# A minibinder against a LAGLIDADG endonuclease

The binder covers a largely helical surface of its target, a LAGLIDADG endonuclease from Pezizomycotina, where leucines and aromatic rings lie among lysines and flanking loops. The structures and binding outcomes described here all come from a prediction model, and none has been measured in an assay.

Target sequence: MIKIYDTYPPLTSKKICQLAYLKTCLTQTSVETYLLNRDLKYNKQLAIIKSNIKFKIPNYFKVWLSGFIEAEGCFSIRKSDNHSFSIGQNDDIYLIEAIKEYFEITNKVRNPYGKFYLLEVYKKEVLVKIITHCTNYPLLGEKLESLNKFNKKLQK

Starting minibinder, 94 residues: SAEEDLREFIRDYFDLSTLSVLFAYPDIDYLDDITDLILEFAEKFVGSEEFIEAIRELREYIREKLENLPEDLRERYRIAAEVRRIVRREFRRR

A model of the two together, with the target as the first chain:
């Protein structure tokens, strides 16, 4: 059977495109064909996004999400005590919607410019859910320190 | 160039999300499948022995870590972060 590489399928549309293009290039026999077509790797990106309208959260999503939060998440501490968590992504609205569903966020996914989709959360109940997730599936880079400071401020 | 394209793919594919999943739910067959694809592309379209060897060294490094994986999830994620730094350094543009 041909489900090689599908144990943990990539979730972002760009990575799906990149992997598909790599497989396609291996069926082509010439470097010239590759060079002519290399700019077409993202041609199917929109179709992939549309096909994910009914995106199903995979069983590895929780671990994937902590890596994604480490890379793309922001814990904002403010003097006004209006602390927030925000996370955004270009193109892949279905992932931002999946994160909204996972944390039971009621805020709408925003589209502040271009194809950028953003969640920003201020409600303490939801912020606690996000912190709990990041405790169970730890952040281990620079974002961990940011999370710890954020958590301390939120408890006050 | 094909080499630059593959460097970009390696950096994008082995991001922290993917590596965290791989180390939380280890699967050597999955690692071998994706790195076999990368190596096949490198052999066909790049042809640099130095570059191909760098890919093999990355695979062997990851495989060794997966074969000797600590039980503690926090330690697994620290290894994933180390692999990510190696990927960014060794496969940067140029």
């Amino acid at each position: 059977m041909i489900k090689i590489y599908d144990t943990y399928p990539p979730l972002t549309s760009k990575k799906i495109c990149q992997l598909a293009y790599l497989k396609t290039c291996l069926t082509q026999t010439s470097v010239e064909t590759y060079l002519l077509n290399r700019d077409l790797k993202y041609n199917k990106q929109l179709a992939i996004i549309k096909s994910n309208i009914k995106f199903k959260i995979p069983n590895y999503f929780k671990v994937w999400l902590s890596g994604f939060i480490e890379a793309e998440g922001c814990f904002s501490i403010r003097k006004s005590d209006n602390h927030s968590f925000s996370i955004g992504q270009n193109d892949d609205i279905y992932l931002i919607e999946a994160i909204k569903e996972y944390f039971e966020i009621t805020n709408k996914v925003r589209n502040p410019y271009g194809k950028f989709y953003l969640l920003e959360v201020y409600k303490k109940e939801v912020l606690v859910k996000i912190i709990t997730h990041c405790t169970n599936y730890p952040l281990l880079g620079e974002k961990l320190e940011s999370l710890n400071k954020f958590n301390k401020k939120l408890q006050k | 160039s094909a080499e630059e394209d593959l460097r970009e793919f390696i950096r994008d594919y082995f991001d922290l999300s993917t590596l965290s999943v791989l180390f939380a739910y280890p699967d050597i067959d999955y690692l071998d499948d994706i790195t076999d694809l990368i190596l096949e592309f490198a052999e066909k379209f790049v042809g640099s022995e130095e570059f191909i060897e760098a890919i093999r060294e990355l695979r062997e490094y990851i495989r060794e870590k997966l074969e000797n994986l600590p039980e503690d999830l926090r330690e697994r994620y620290r290894i994933a972060a180390e692999v990510r730094r190696i990927v960014r350094r060794e496969f940067r543009r140029r």

In the starting model, the binder's first helix rests F9 on target Q18, L19 and L22, while binder D5, E8 and D15 pair with target R38, K41 and K15, respectively. Helix 2 lies across target V63, W64 and G67, helix 3 covers target L22 and L26, and helix 5 reaches the loop around target P138. Each step mutates the template, meaning the best design so far.

1. For the D33W/L37Y variant, predicted affinity holds steady. Both positions are in binder helix 3. D33 rests against target Y5, and the tryptophan also reaches target I4, D6 and K23, while Y37 covers the same target L22, K23 and L26 as the leucine. The wider contact brings no clear benefit, and the template is unchanged.

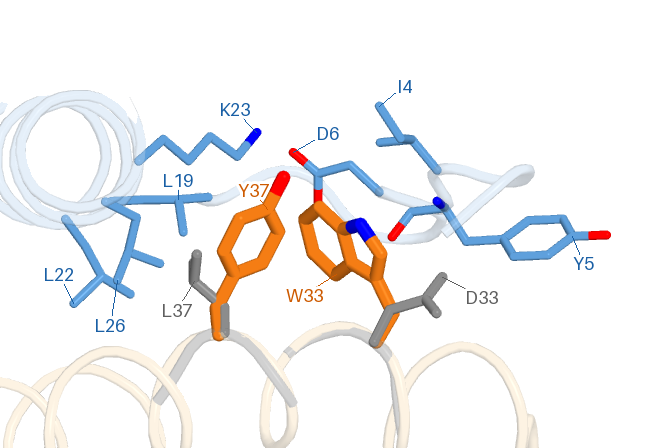
D33W/L37Y near target I4, Y5, D6, L22, K23 and L26, with old side chains in gray, new ones in orange and target residues in blue. These views use one predicted model apiece and draw its polar contacts as dashes; the text goes by what most predictions agree on, which may be fewer bonds.

2. Engineered into the template, Y25E/Y77F is predicted to tighten binding. At binder loop position 25, glutamate gives up the ring's packing against target Y8, Y60 and V63 but keeps the backbone hydrogen bond to Y8. In helix 5, F77 meets target V63, Y137, P138 and L140, just as the tyrosine does. Removing a hydroxyl may suit that mostly nonpolar patch, but the two mutations arrive together and neither can take the credit. Both are carried forward.

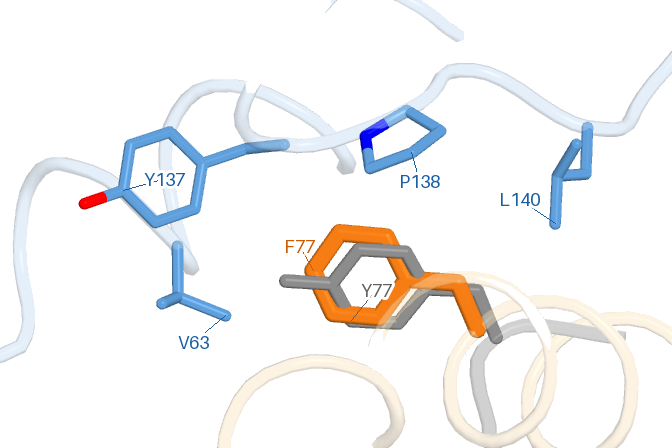
Y77F beside target V63, Y137, P138 and L140.

3. For S20F, the predicted outcome is a gain of affinity. The serine, in binder helix 2, only grazes target V63, whereas the phenylalanine lies against target S66, G67, E70 and L140. Glycine leaves room on a helix surface, and the ring probably fills space over G67 that serine leaves open. S20F joins the template.

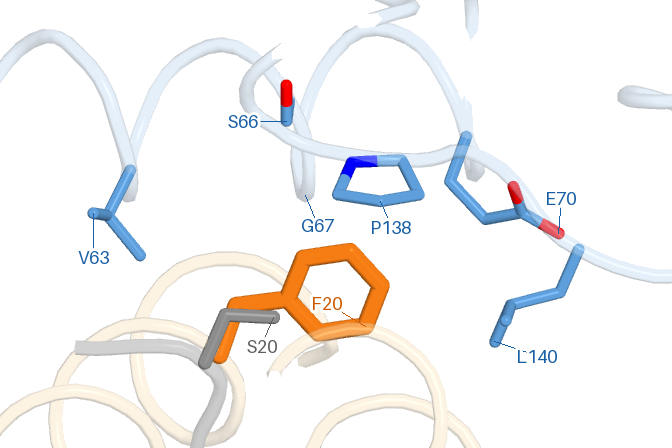
S20F with target V63, S66, G67, E70 and L140.

4. With S17Q, computed affinity stays about level. In binder helix 2, the serine hydrogen-bonds to the backbone of target W64 and F68. Glutamine loses those bonds but fits against target W64, G67 and F68, so packing may compensate. The template keeps its serine.

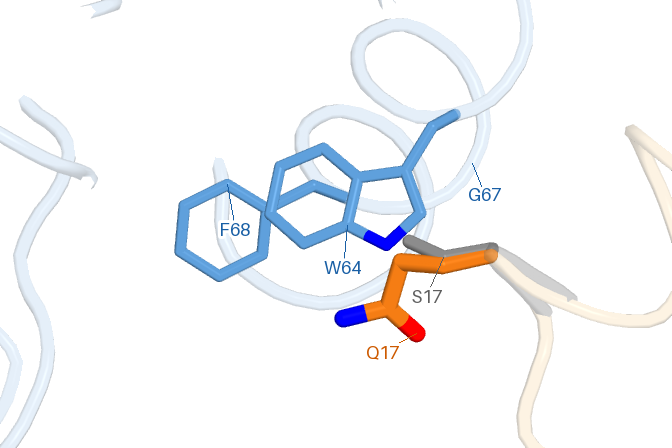
S17Q beside target W64, G67 and F68.

5. Introducing E40Q/R74W preserves modelled binding. Binder position 40 touches target L26 with or without its charge. In helix 5, W74 keeps the arginine's contact with target P138, adds L140 and hydrogen-bonds to the backbone of L139. Elsewhere, binder D5 and F41 let go of target Y21, and binder E8 of target K14, which may offset the additions. Neither mutation is kept.

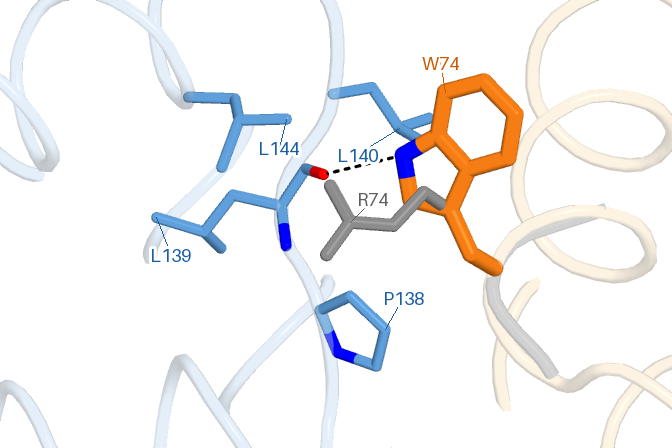
R74W near target P138, L139, L140 and L144.

6. For E4N/F41L, the prediction is essentially no change in affinity. Binder position 4 has no lasting contact in either form. In helix 3, L41 retains the ring's contacts with target L22 and C25 and trades Y21 for L26, suggesting that a smaller hydrophobic side chain serves here. The template stands.

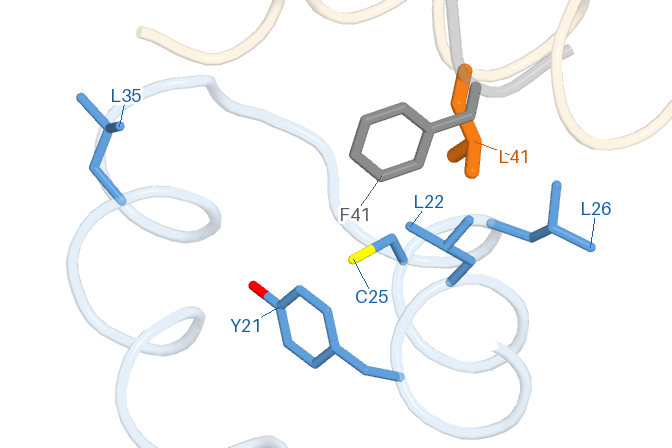
F41L among target Y21, L22, C25 and L26.

7. The E8Q/L22H variant has much the same predicted affinity as the template. Neutralizing binder E8 in helix 1 removes its salt bridges to target K14 and K41, leaving a glancing contact with Q18. Binder position 22, previously without a stable contact, just brushes target Y8 as histidine. The salt bridges may be worth little because water competes for the charges. The pair is set aside.

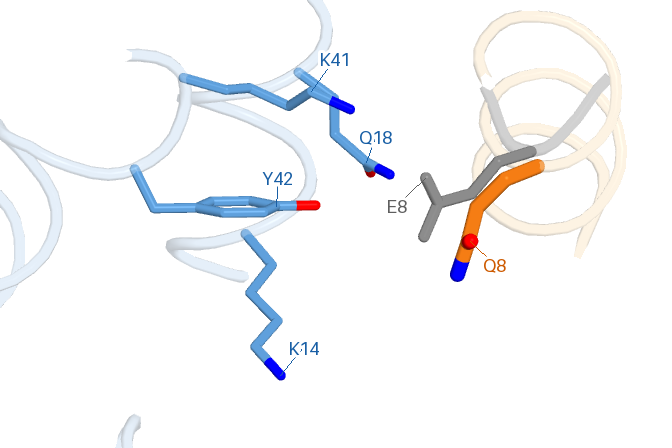
E8Q with target K14, Q18, K41 and Y42.

8. Placed in the template, S1A is expected to preserve binding. The binder's first residue skims target R38 as serine, and target Y34, L35 and R38 as alanine. Such light contact at a chain end probably contributes little either way, and the serine stays.

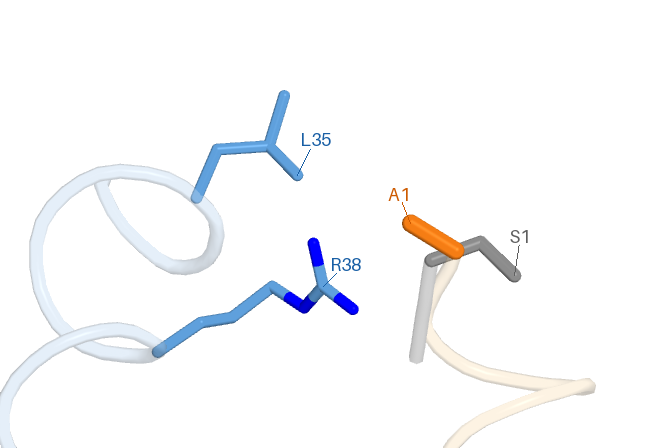
S1A near target L35 and R38.

9. For V21T/F41W, the model gives no appreciable change in affinity. In binder helix 2, threonine resembles valine in shape and keeps target Y8, Y60 and V63, though it loses W64. Binder W41 holds target L22 and C25 and exchanges Y21 for L26 and Y34. Both may be tolerated, or their effects may cancel. Neither is adopted.

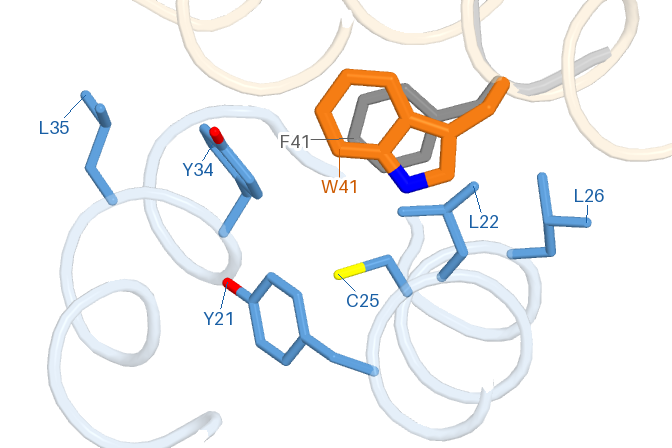
F41W among target Y21, L22, C25, L26 and Y34.

10. For the S17E variant, modelled affinity holds steady. Like glutamine, glutamate replaces the serine's hydrogen bonds to the target backbone with packing against target W64, G67 and F68. The site appears to accept a longer polar side chain, even a charged one. The template is unchanged.

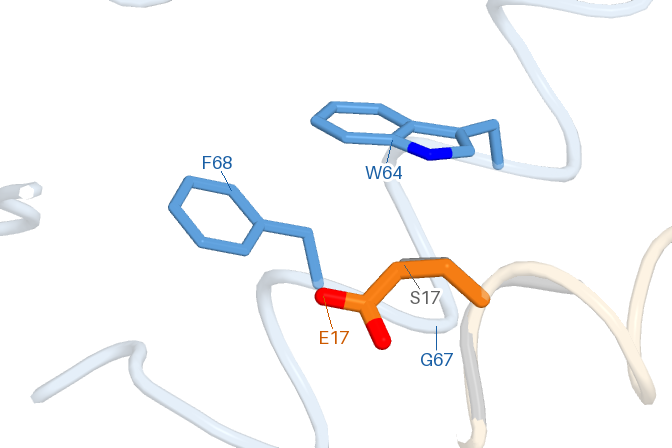
S17E beside target W64, G67 and F68.

11. Engineered into the template, D5W/S17M is predicted to loosen binding greatly. In binder helix 1, W5 leans on target Y21 and L22 but loses the aspartate's salt bridge to target R38 and hydrogen bond to Y21. Binder M17 loses the serine's bonds and, unlike glutamine or glutamate, finds no lasting contact in return. Binder E8 and D12 also lose their salt bridges to target K14, and D12 its packing against target Q18. A disturbed polar network along helix 1, the vacated site at position 17, or both could be responsible. The pair is dropped.

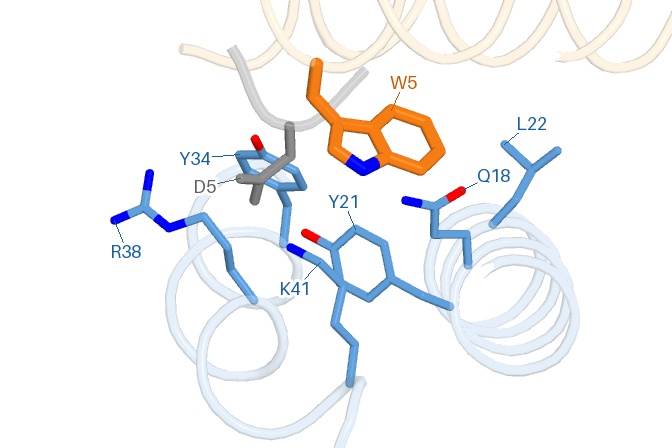
D5W with target Y21, L22, Y34, R38 and K41.

12. With D33E, the predicted outcome is little change in affinity. The longer acid in binder helix 3 stays against target Y5 but leaves I4. Together with the tryptophan in step 1, this suggests a permissive position. The aspartate remains.

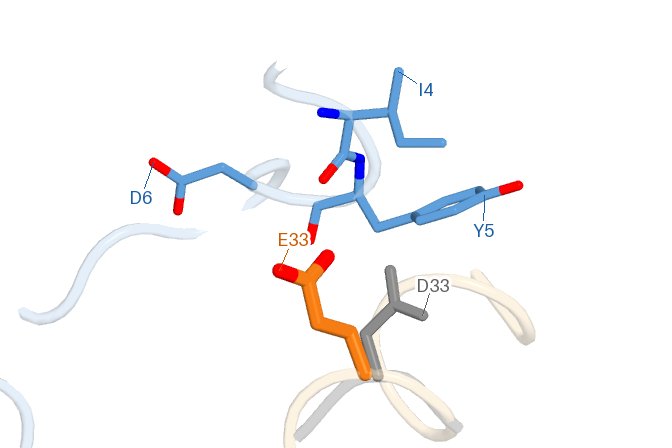
D33E near target I4, Y5 and D6.

13. For A2E/E8L, computed affinity stays about where it is. In binder helix 1, E2 gains a contact with target Y34 that the template's alanine lacks. Binder L8 forfeits the salt bridges to target K14 and K41 and scarcely reaches Q18. As in step 7, those bridges look dispensable, although each time a second mutation could mask a cost. Neither change is retained.

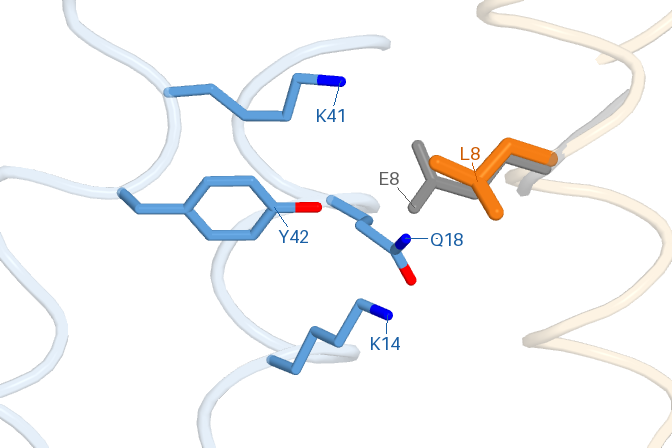
E8L with target K14, Q18, K41 and Y42.

14. Adding E25K/E40L to the template preserves predicted binding. Reversing the charge at binder position 25 leaves its hydrogen bond to target Y8 intact, as one would expect of a bond made by the backbone. Binder L40 sits against target L26 as the glutamate does, with no evident reward for being more hydrophobic. The template stays as it is.

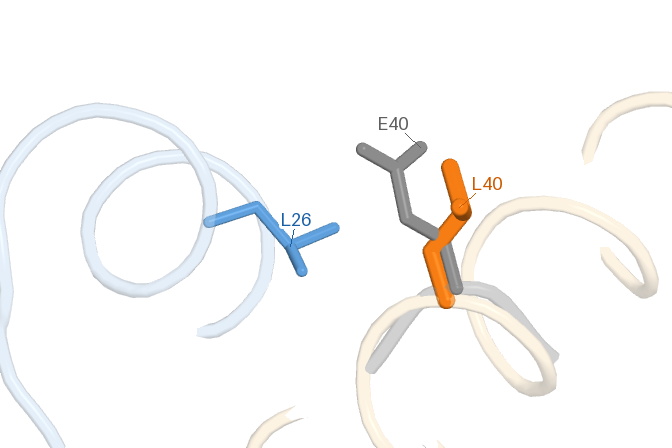
E40L beside target L26.

15. For F41Y, the computed outcome is no real change in affinity. The binder's ring stays on target L22 and C25, leaves Y21, and gains packing and a hydrogen bond with target Y34. The new bond may only repay the cost of taking the hydroxyl out of water. Phenylalanine is retained.

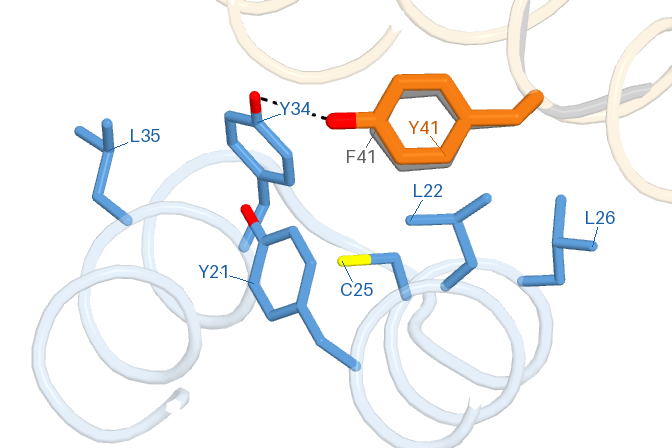
F41Y among target Y21, L22, C25 and Y34.

16. The F45H variant roughly matches the template in predicted affinity. In binder helix 3, phenylalanine covers target C25 and V31. Histidine loses V31 but stays against C25 and hydrogen-bonds to its backbone, apparently an even exchange of nonpolar for polar contact. It is not carried forward.

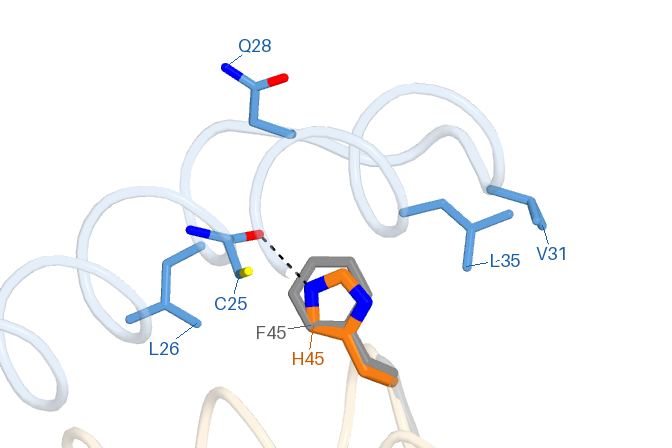
F45H near target C25, L26, Q28 and V31.

17. Built into the template, S1N/E25K leaves modelled binding about the same. Binder N1 makes only fleeting contact with target Y34 and R38, much as the serine does with R38. Binder K25 again keeps the backbone hydrogen bond to target Y8, supporting the view that charge matters little there. Neither mutation is kept.

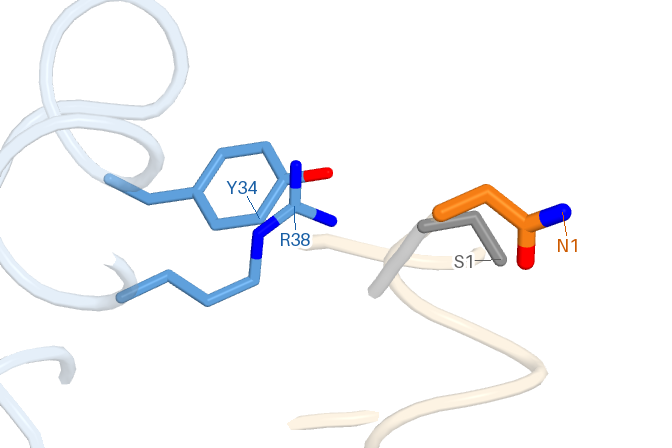
S1N near target Y34 and R38.

18. For V21I/R74K, the predicted outcome is essentially unchanged affinity. Binder I21 meets the same target Y8, Y60, V63 and W64 as the valine, and binder K74 rests on target P138 like the arginine. These conservative changes keep both chemistry and partners, which probably explains the result. The template stands.

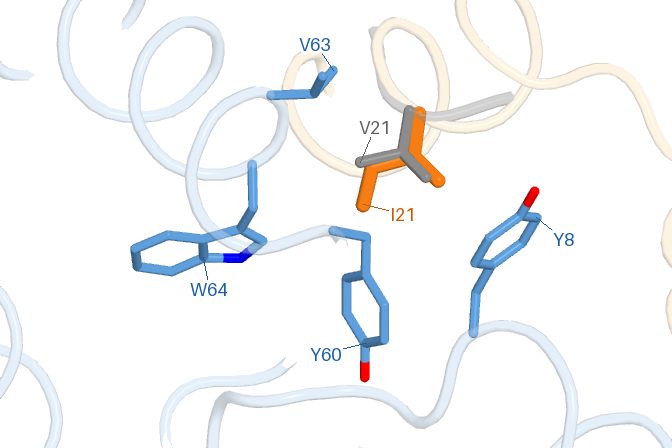
V21I among target Y8, Y60, V63 and W64.

The best design is the template from step 3, carrying S20F/Y25E/Y77F. It is predicted to bind far better than the starting design, and its interface is modelled with confidence.

Final sequence: SAEEDLREFIRDYFDLSTLFVLFAEPDIDYLDDITDLILEFAEKFVGSEEFIEAIRELREYIREKLENLPEDLRERFRIAAEVRRIVRREFRRR

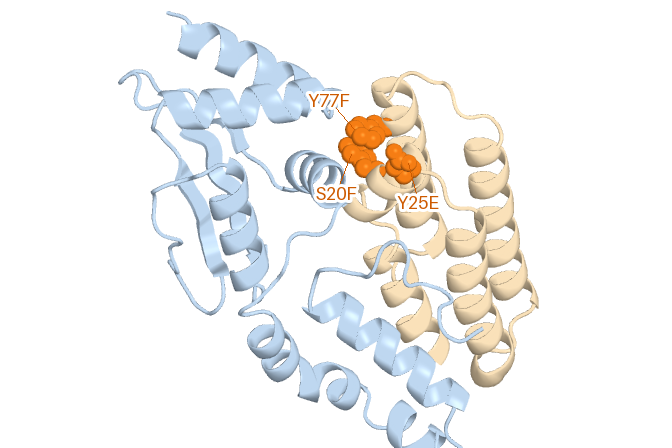
The final complex, with the target in pale blue, the binder in pale orange and the side chains of S20F/Y25E/Y77F as orange spheres.

The predictions favor nonpolar cover over the target helix around V63 and G67 and the neighboring P138 loop. Phenylalanine at binder position 20 is the clearest case, since it improves predicted binding on its own. Binder F77 and E25 are favored as a pair, with position 25 apparently working through its backbone. Nearby, binder position 21 accepts the beta-branched side chains tried, and position 17 accepts serine, glutamine or glutamate, all of which stay in contact with target W64.

Around target L22, C25 and L26, the modelled interface rests on hydrophobic binder residues F9, L37, F41 and F45. Position 41 tolerates leucine and larger rings, and position 45 tolerates histidine, but extra bulk on helix 3 brings no predicted gain, and neither do the changes at the binder's amino terminus.

Along helix 1, the favored design presents the acids D5, E8 and D12 to target R38, K41 and K14, and of these E8 appears replaceable. The combination to avoid is D5W/S17M. Because its effects are not separated, the cautious reading is to keep both aspartate at binder position 5 and a polar side chain that reaches the target at position 17.